The starting design is a 116-residue nanobody (VHH) that sits against a helical face of a histidine kinase from Anaerocolumna, possibly a single domain of that protein. All structures here are computed, and every statement about binding is a prediction from the modelled interface, not a measurement.

Target sequence: MVNNMQEESLKIKQLEALEELYHYSQKLIPAIETVSGELRGNGQEDTDEYLKSILNGINWIIEVLNRTMDLVNVGEVIIDKEKINLVIHDLGEAIKGKNDEMIAEALTKEVLPFIVDSSIRAAVLTNQILN

Starting nanobody: EVQLVESGGGLVQAGGSLGLSCSASGLTFITSILGWYRQAPGKQREFVARINIFDVTDYADTVKGRFTISRDNAKNTVYLQMNSLKPEDTAVYYCSSENAFGNTYWGQGTLVTVSS

Modelled complex:
Amino acid sequence: MVNNMQEESLKIKQLEALEELYHYSQKLIPAIETVSGELRGNGQEDTDEYLKSILNGINWIIEVLNRTMDLVNVGEVIIDKEKINLVIHDLGEAIKGKNDEMIAEALTKEVLPFIVDSSIRAAVLTNQILN
Amino acid sequence: EVQLVESGGGLVQAGGSLGLSCSASGLTFITSILGWYRQAPGKQREFVARINIFDVTDYADTVKGRFTISRDNAKNTVYLQMNSLKPEDTAVYYCSSENAFGNTYWGQGTLVTVSS
């Protein structure tokens, strides 16, 4: 009895987090494109703080996926743990190197497709779009 | 189960330095946002420092320039290097981890005493 209530409560929290992930991704995706352009030569006075905010958002998405991976991957592996680790590593190394072009490249070529794929899966799971 | 274990606390003279460590288990360390809080006797627990998975850091104004947070993902350990210590830094220091659902996990704390 208690285990069924705990499992239902956990699943509800997971679905709520995935719904938030979908909605947040709609804002984050264009923000990533904007900050990437700023890093590649359209720098603004607030670009560094903007990038920090985006990196915190990416961290949140990854944490949601990590805590919902069993639900996200039911029936088929959609979010590969190795892919998550590669995204973290490549973006992290670019940031450590303080190389704006490499940061922009990691954001657009690795992070953005990962966010898009995650967002679509979350939308399907939370009935935001028809599959 | 999440477990955070602090170490490195002790007695140090004002102007001195001390390094704290926190070993983490029962969580996916590489994706975790990690932090340090402190609580002096008779005061509320207060934020000291936080670090995310991309090494983005944030500090309380009272410690900026004196304290440095860092992480070692291979060792599942977060560090707090404390320099130019003052008596008002005397507190129990807690390692923390905040998950995406807004829950915060705490270690048991390590006491730092800064004498004048």
């Amino acid at each position: 009895m208690v285990n069924n209530m705990q499992e239902e409560s956990l699943k509800i929290k997971q679905l709520e987090a995935l719904e938030e992930l979908y909605h947040y991704s709609q804002k984050l995706i264009p923000a990533i494109e904007t900050v990437s352009g700023e890093l590649r030569g359209n720098g603004q006075e607030d670009t560094d703080e903007y990038l920090k905010s985006i990196l915190n958002g990416i961290n949140w998405i990854i944490e949601v996926l990590n805590r919902t991976m069993d639900l996200v991957n039911v029936g088929e592996v959609i979010i590969d743990k190795e892919k998550i680790n590669l995204v973290i590593h490549d973006l992290g190394e670019a940031i450590k190197g303080k190389n704006d072009e490499m940061i922009a490249e990691a954001l657009t070529k690795e992070v953005l497709p990962f966010i898009v794929d995650s967002s679509i899966r979350a939308a399907v799971l939370t009935n935001q779009i028809l599959n | 189960e999440v477990q955070l274990v602090e170490s490195g606390g002790g007695l140090v003279q004002a102007g001195g330095s001390l390094g704290l460590s926190c070993s983490a288990s029962g969580l996916t360390f590489i994706t975790s946002i990690l932090g340090w809080y402190r609580q002096a006797p008779g005061k509320q627990r207060e934020f000291v420092a936080r670090i995310n998975i991309f090494d983005v850091t944030d500090y309380a104004d009272t410690v900026k320039g004196r304290f440095t947070i860092s992480r070692d993902n291979a060792k599942n350990t977060v560090y707090l290097q404390m320099n130019s210590l003052k008596p008002e830094d005397t507190a129990v220091y807690y390692c923390s981890s905040e998950n995406a659902f807004g829950n915060t996990y705490w270690g048991q704390g390590t006491l730092v005493t800064v004498s004048s």

Numbering runs sequentially along each chain and follows no antibody scheme. CDR2 makes much of the contact: binder Ile53 and Phe54 lie against a mostly hydrophobic patch formed by target Leu55, Ile58, Ile62, Ile88, Leu91 and Ile95. The backbones of binder Thr31 and Ile53 hydrogen-bond to target Asn59, and CDR3 reaches across to target Trp60, Glu63 and Arg67. Each mutant is made from, and compared with, the best design so far, called the parent.

The first mutant is p.Ile30Arg + p.Asp55Gly. Ile30 in CDR1 has no steady target contact, and Asp55 in CDR2 only grazes target Lys96. The pair is expected to hurt binding badly, and no reliable pose emerges. The old contacts do not explain so large a loss.

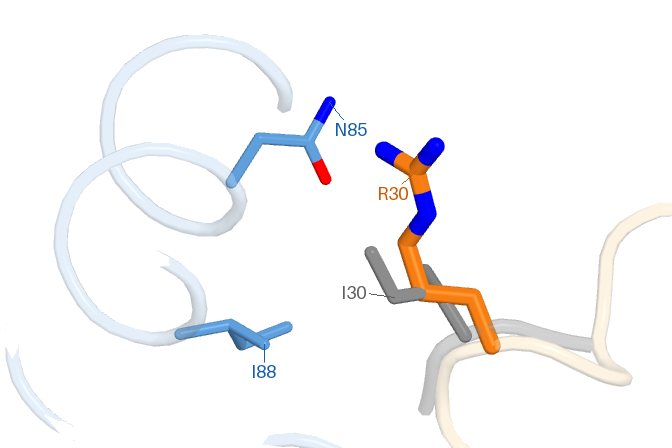
Binder p.Ile30Arg near target Asn85 and Ile88, with the old side chain in gray, the new one in orange and target residues in blue. Dashes in these pictures mark polar contacts in a single prediction; the description keeps to bonds found in a majority of the models.

Next, p.Phe54Val alters the CDR2 ring that rests on target Leu55, Ile58, Asn59, Ile88, Leu91 and Ile95. This is expected to hurt a great deal. The mutant cannot be placed with confidence, plausibly because, with these neighbours, the short valine leaves much of the patch uncovered.

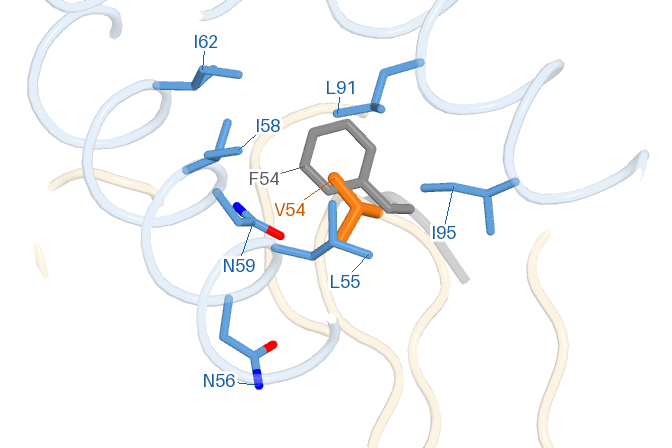
The p.Phe54Val mutation laid onto the parent's pose, among target residues including Leu55, Ile58, Leu91 and Ile95.

In CDR3, p.Asn99Tyr replaces a residue that lies against target Arg67. It is expected to hurt, and the pose becomes uncertain. A large ring may not fit where the small amide sits.

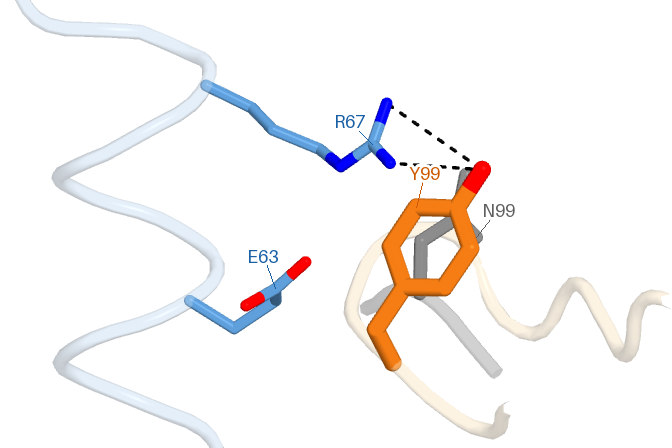
Binder p.Asn99Tyr with target Glu63 and Arg67.

The mutant p.Ser32Ile + p.Phe54Tyr + p.Ala100Ser touches all three loops. Ser32 brushes target Glu63, Phe54 covers the hydrophobic patch, and Ala100 contacts target Trp60, Glu63 and Val64, with a backbone hydrogen bond to Trp60. Together these are expected to hurt. No dependable pose is found. New hydroxyls at positions 54 and 100 may be costly to bury, though neither is tested alone.

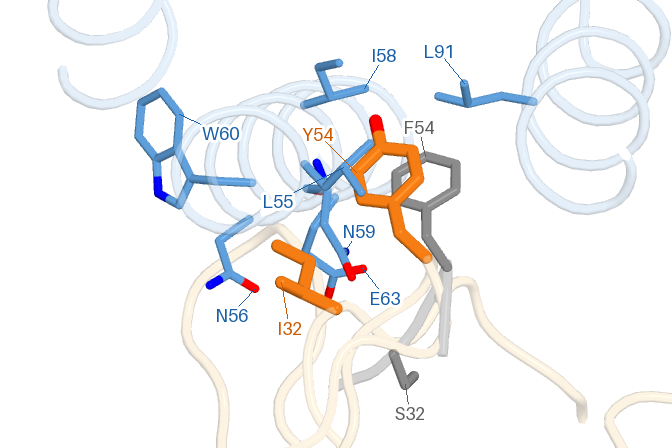
Binder p.Phe54Tyr and p.Ser32Ile laid onto the parent's pose, near target Leu55, Asn59, Glu63 and Leu91.

In p.Ile33Gly + p.Val56Pro + p.Tyr105Asp, the outgoing Ile33 lightly touches target Asn59, Val56 leans on target Lys52 and Leu55, and Tyr105 has no lasting contact. The combination is expected to hurt severely, leaving the binding mode unresolved. Glycine loosens a backbone and proline constrains it, so altered loop shapes are a possible cause.

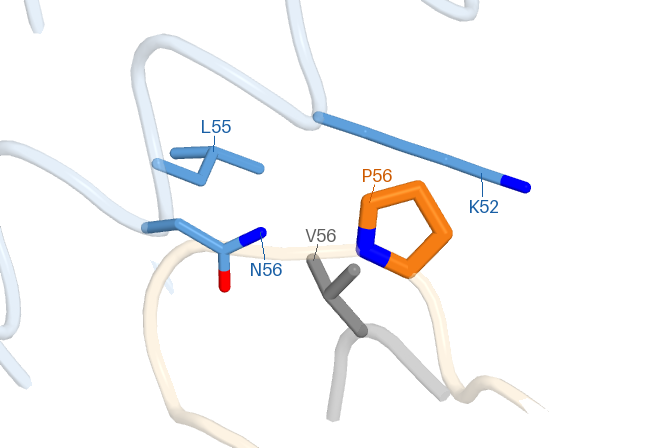
Binder p.Val56Pro laid onto the parent's pose, beside target Lys52, Leu55 and Asn56.

The single mutation p.Thr28Asp changes a CDR1 residue with no steady hold on the target. It is expected to help, and this mutant becomes the parent. Asp28 forms a salt bridge with target Lys81 and a hydrogen bond to target Asn66. Binder Thr31 trades its backbone bond to target Asn59 for a hydrogen bond to Asn66, while binder Val56 gains contact with target Ile95 and binder Ala100 stops packing against target Trp60. The likely benefit is a carboxylate placed beside a previously unused positive charge.

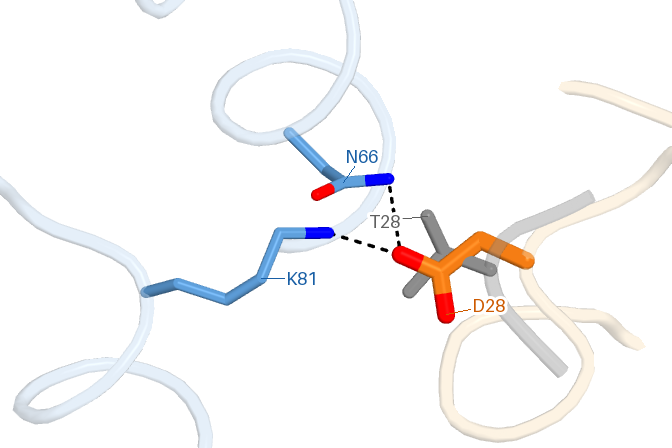
Binder p.Thr28Asp with target Asn66 and Lys81.

At the same position, p.Asp28Leu replaces the side chain bonded to target Asn66 and Lys81. It is expected to hurt heavily, and no trustworthy pose remains. Leucine is close to aspartate in shape but can make neither bond, which suggests that this spot rewards charge and polarity.

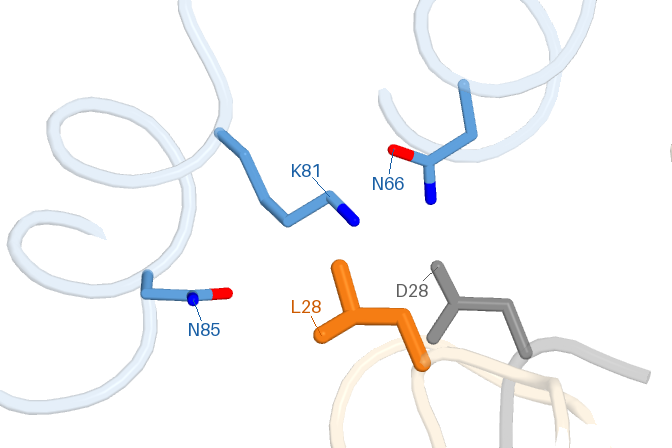
Binder p.Asp28Leu near target Asn66, Lys81 and Asn85.

Next comes p.Ile53Gln + p.Glu98Lys + p.Asn99Ile. Ile53 nestles against target Asn59, Ile62 and Ile88 and bonds to Asn59 through its backbone. Glu98 skims target Glu63, and Asn99 meets target Arg67. These mutations are expected to hurt substantially, with no clear placement on the target. A polar amide against two isoleucines is a plausible cause, but the CDR3 mutations may contribute.

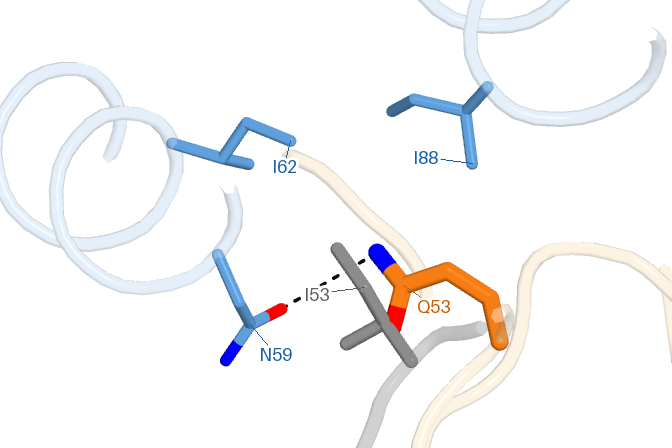
Binder p.Ile53Gln with target Asn59, Ile62 and Ile88.

The pair p.Glu98Trp + p.Phe101Ser lies within CDR3, where Glu98 makes slight contact with target Glu63 and Phe101 rests on target Ala17 and Arg67. It is expected to hurt greatly, and the complex is no longer modelled with confidence. Serine cannot offer the flat surface that a ring presents to arginine, and tryptophan may crowd the loop.

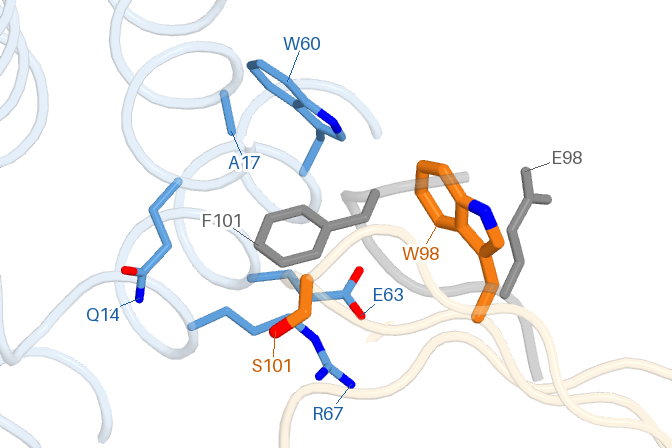
Binder p.Phe101Ser and p.Glu98Trp laid onto the parent's pose, near target Ala17, Trp60, Glu63 and Arg67.

In p.Leu34Met + p.Asp55Gly, neither old residue, in CDR1 and CDR2 respectively, touches the parent's target site steadily. The pair is expected to help and is carried forward. The new residues make no steady contact either, but binder Ile30 now settles against target Ile88. The effect is probably indirect, perhaps through loop shape, and cannot be assigned to either mutation. Gly55 is evidently tolerated here, which casts suspicion on Arg30 in the first mutant.

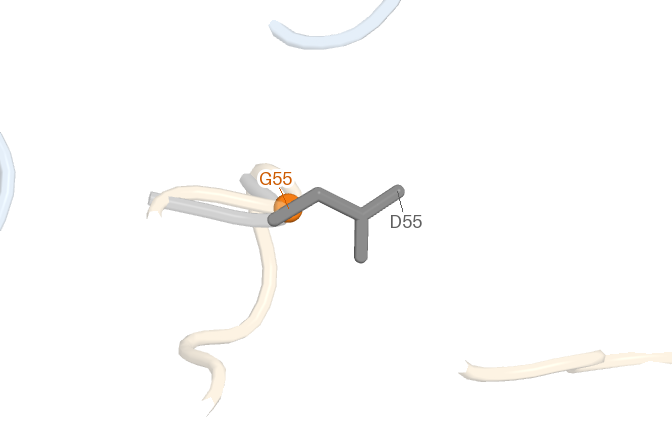
Binder p.Asp55Gly, with no target residue close enough to be drawn.

The mutant p.Val56Phe + p.Asn99Pro + p.Phe101Tyr changes Val56, now against target Lys52, along with Asn99 on target Arg67 and Phe101 on target Ala17 and Arg67. It is expected to hurt sharply. No convincing pose results. Proline may distort CDR3, or the larger residue at 56 may crowd the target helix.

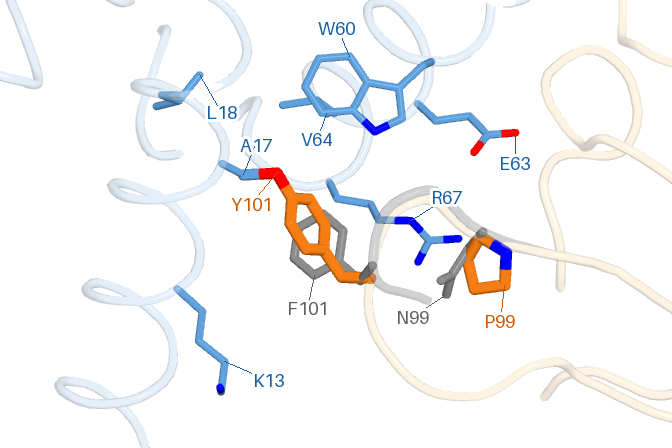
Binder p.Phe101Tyr and p.Asn99Pro near target Ala17, Trp60, Glu63 and Arg67.

With p.Phe54Arg + p.Thr57Asp + p.Phe101Tyr, the residues replaced are Phe54 on the hydrophobic patch, Thr57 at the fringe of target Lys52, and Phe101 on target Ala17 and Arg67. The set is expected to hurt badly, and its position on the target is uncertain. The likeliest explanation is that arginine brings a charge among leucines and isoleucines, although that mutation is not isolated.

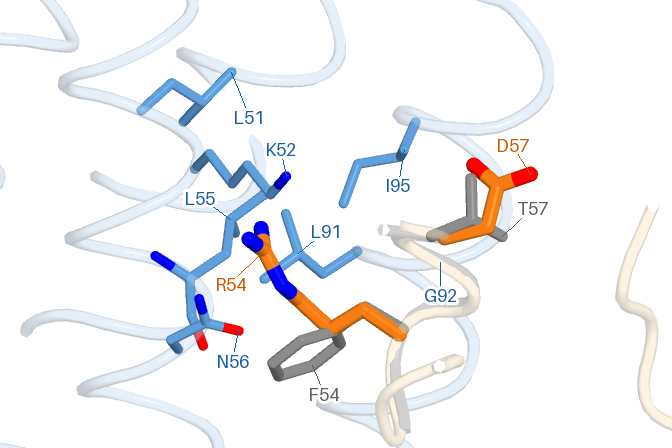
Binder p.Phe54Arg and p.Thr57Asp laid onto the parent's pose, near target Lys52, Leu55, Leu91 and Ile95.

In p.Ile33Thr + p.Phe101Tyr, Ile33 starts out packed against target Asn59, and Phe101 against target Ala17 and Arg67. This is expected to hurt. Thr33 hydrogen-bonds to target Glu63 and Tyr101 keeps the ring's contacts, while binder Thr31 loses its packing on target Asn66. These small shifts do not clearly explain the decline, but they show that an added hydrogen bond need not improve a design.

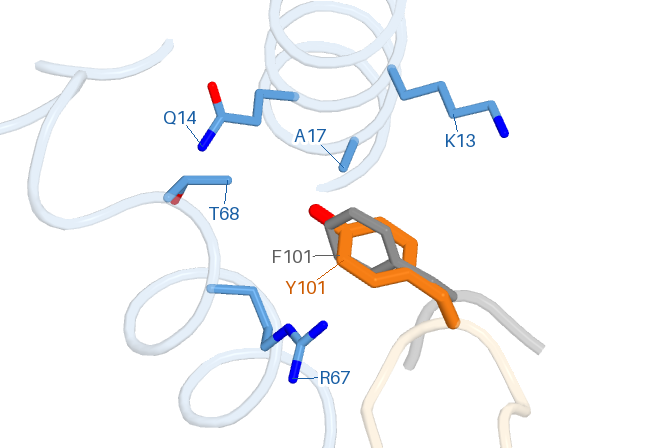
Binder p.Phe101Tyr with target residues including Gln14, Ala17 and Arg67.

The mutant p.Phe54Val + p.Asn103Glu combines a change at Phe54, which spans target Leu55, Ile58, Asn59, Ile62, Ile88, Leu91 and Ile95, with one at Asn103, a CDR3 residue without steady contact. It is expected to hurt considerably, and no firm pose is obtained. As with valine alone, reduced coverage of the patch may be responsible.

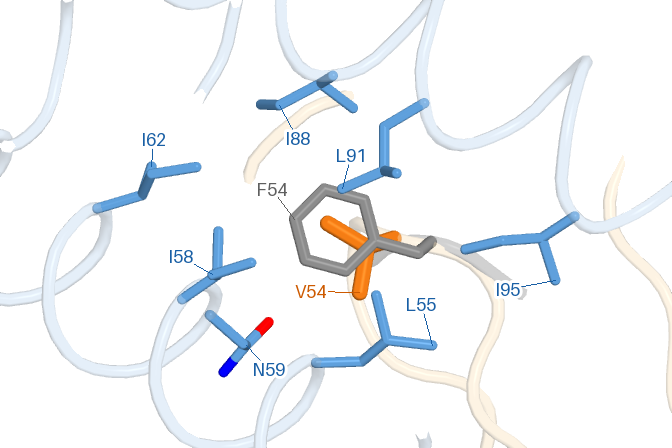
Binder p.Phe54Val among target residues including Leu55, Ile62, Ile88 and Leu91.

In p.Ile33Thr + p.Phe54Val + p.Thr104Val, Ile33 lies on target Asn59, Phe54 covers the same patch, and Thr104 in CDR3 has no regular target partner. The trio is expected to help, and it becomes the parent. Val54 contacts target Leu55, Asn59 and Leu91 and makes a backbone hydrogen bond to Asn59. Thr33 only brushes target Glu63, and Val104 has no steady contact. Elsewhere, binder Thr31 gains a hydrogen bond to target Lys81, binder Asn52 gains one to target Asn59, and binder Ile53 reaches target Glu63. CDR3 gives up the Ala100 backbone bond to target Glu63 and the Phe101 contact with target Ala17. Smaller residues at both 33 and 54 may let the nanobody reseat around Asn59, compensating for the lost ring. Since Thr33 and Val54 each appear in poorer mutants and Val104 is untested elsewhere, the credit belongs to the combination.

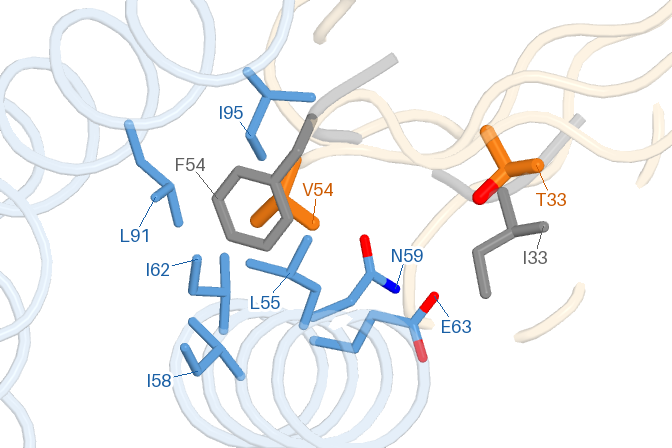
Binder p.Phe54Val and p.Ile33Thr near target Leu55, Asn59, Glu63 and Leu91.

The mutant p.Asp28Tyr + p.Asn52His + p.Ile53Glu replaces Asp28, paired with target Lys81; Asn52, hydrogen-bonded to target Asn56 and Asn59; and Ile53, against target Asn59, Ile62, Glu63 and Ile88. It is expected to hurt severely, and no credible pose survives. Tyrosine cannot form the salt bridge, histidine may misalign the hydrogen bonds, and glutamate would face hydrophobic residues and another acid. Any of these could account for the loss.

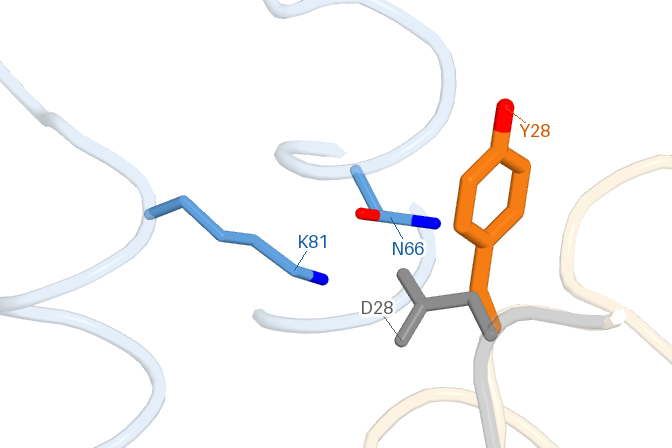
Binder p.Asp28Tyr laid onto the parent's pose, beside target Asn66 and Lys81.

The best design overall carries p.Thr28Asp + p.Ile33Thr + p.Leu34Met + p.Phe54Val + p.Asp55Gly + p.Thr104Val. It is predicted to bind far better than the starting design, though confidence in its interface is only moderate.

Final nanobody: EVQLVESGGGLVQAGGSLGLSCSASGLDFITSTMGWYRQAPGKQREFVARINIVGVTDYADTVKGRFTISRDNAKNTVYLQMNSLKPEDTAVYYCSSENAFGNVYWGQGTLVTVSS

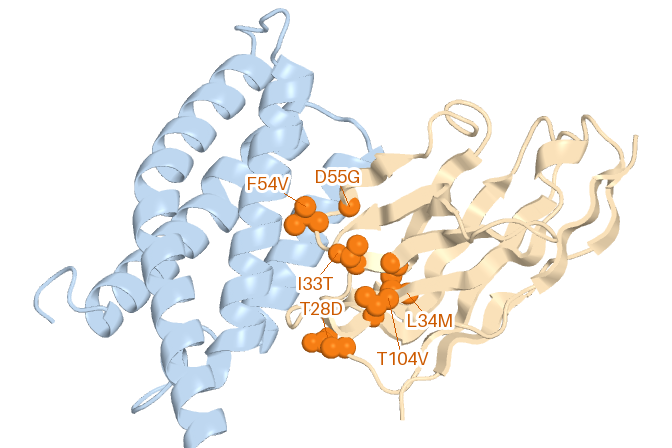
The whole final complex, with the target in pale blue, the binder in pale orange and side chains that differ from the start as orange spheres.

For this target, the predictions favor a hydrophobic centre flanked by matched polar contacts. The best-supported choice is aspartate at binder position 28, facing target Lys81, with binder Thr31 bonding to target Asn66 and Lys81. Binder Ile30 and Ile53 supply aliphatic contact with target Ile88, and Ile53 also with target Ile62. Position 54 suits a hydrophobic residue against target Leu55 and Leu91: phenylalanine in most backgrounds, and valine only in the company of Thr33 and Val104 among those tried.

Target Asn59 is the hydrogen-bonding hub, engaged by binder Asn52 and the backbone at 53 and 54. At the edges, the best design has Val56 and Asp58 against target Lys52, the latter in a salt bridge, and a small Ala100 and aromatic Phe101 at target Arg67. The predictions disfavor leucine at 28 and tyrosine at 99. Less certainly, since these occur only in combinations, they disfavor polar or charged side chains at 30, 53 and 54, proline in the contacting loops, and replacing Phe101. Mutations are best judged in context, because one that is predicted to hurt alone can still belong to a better combination.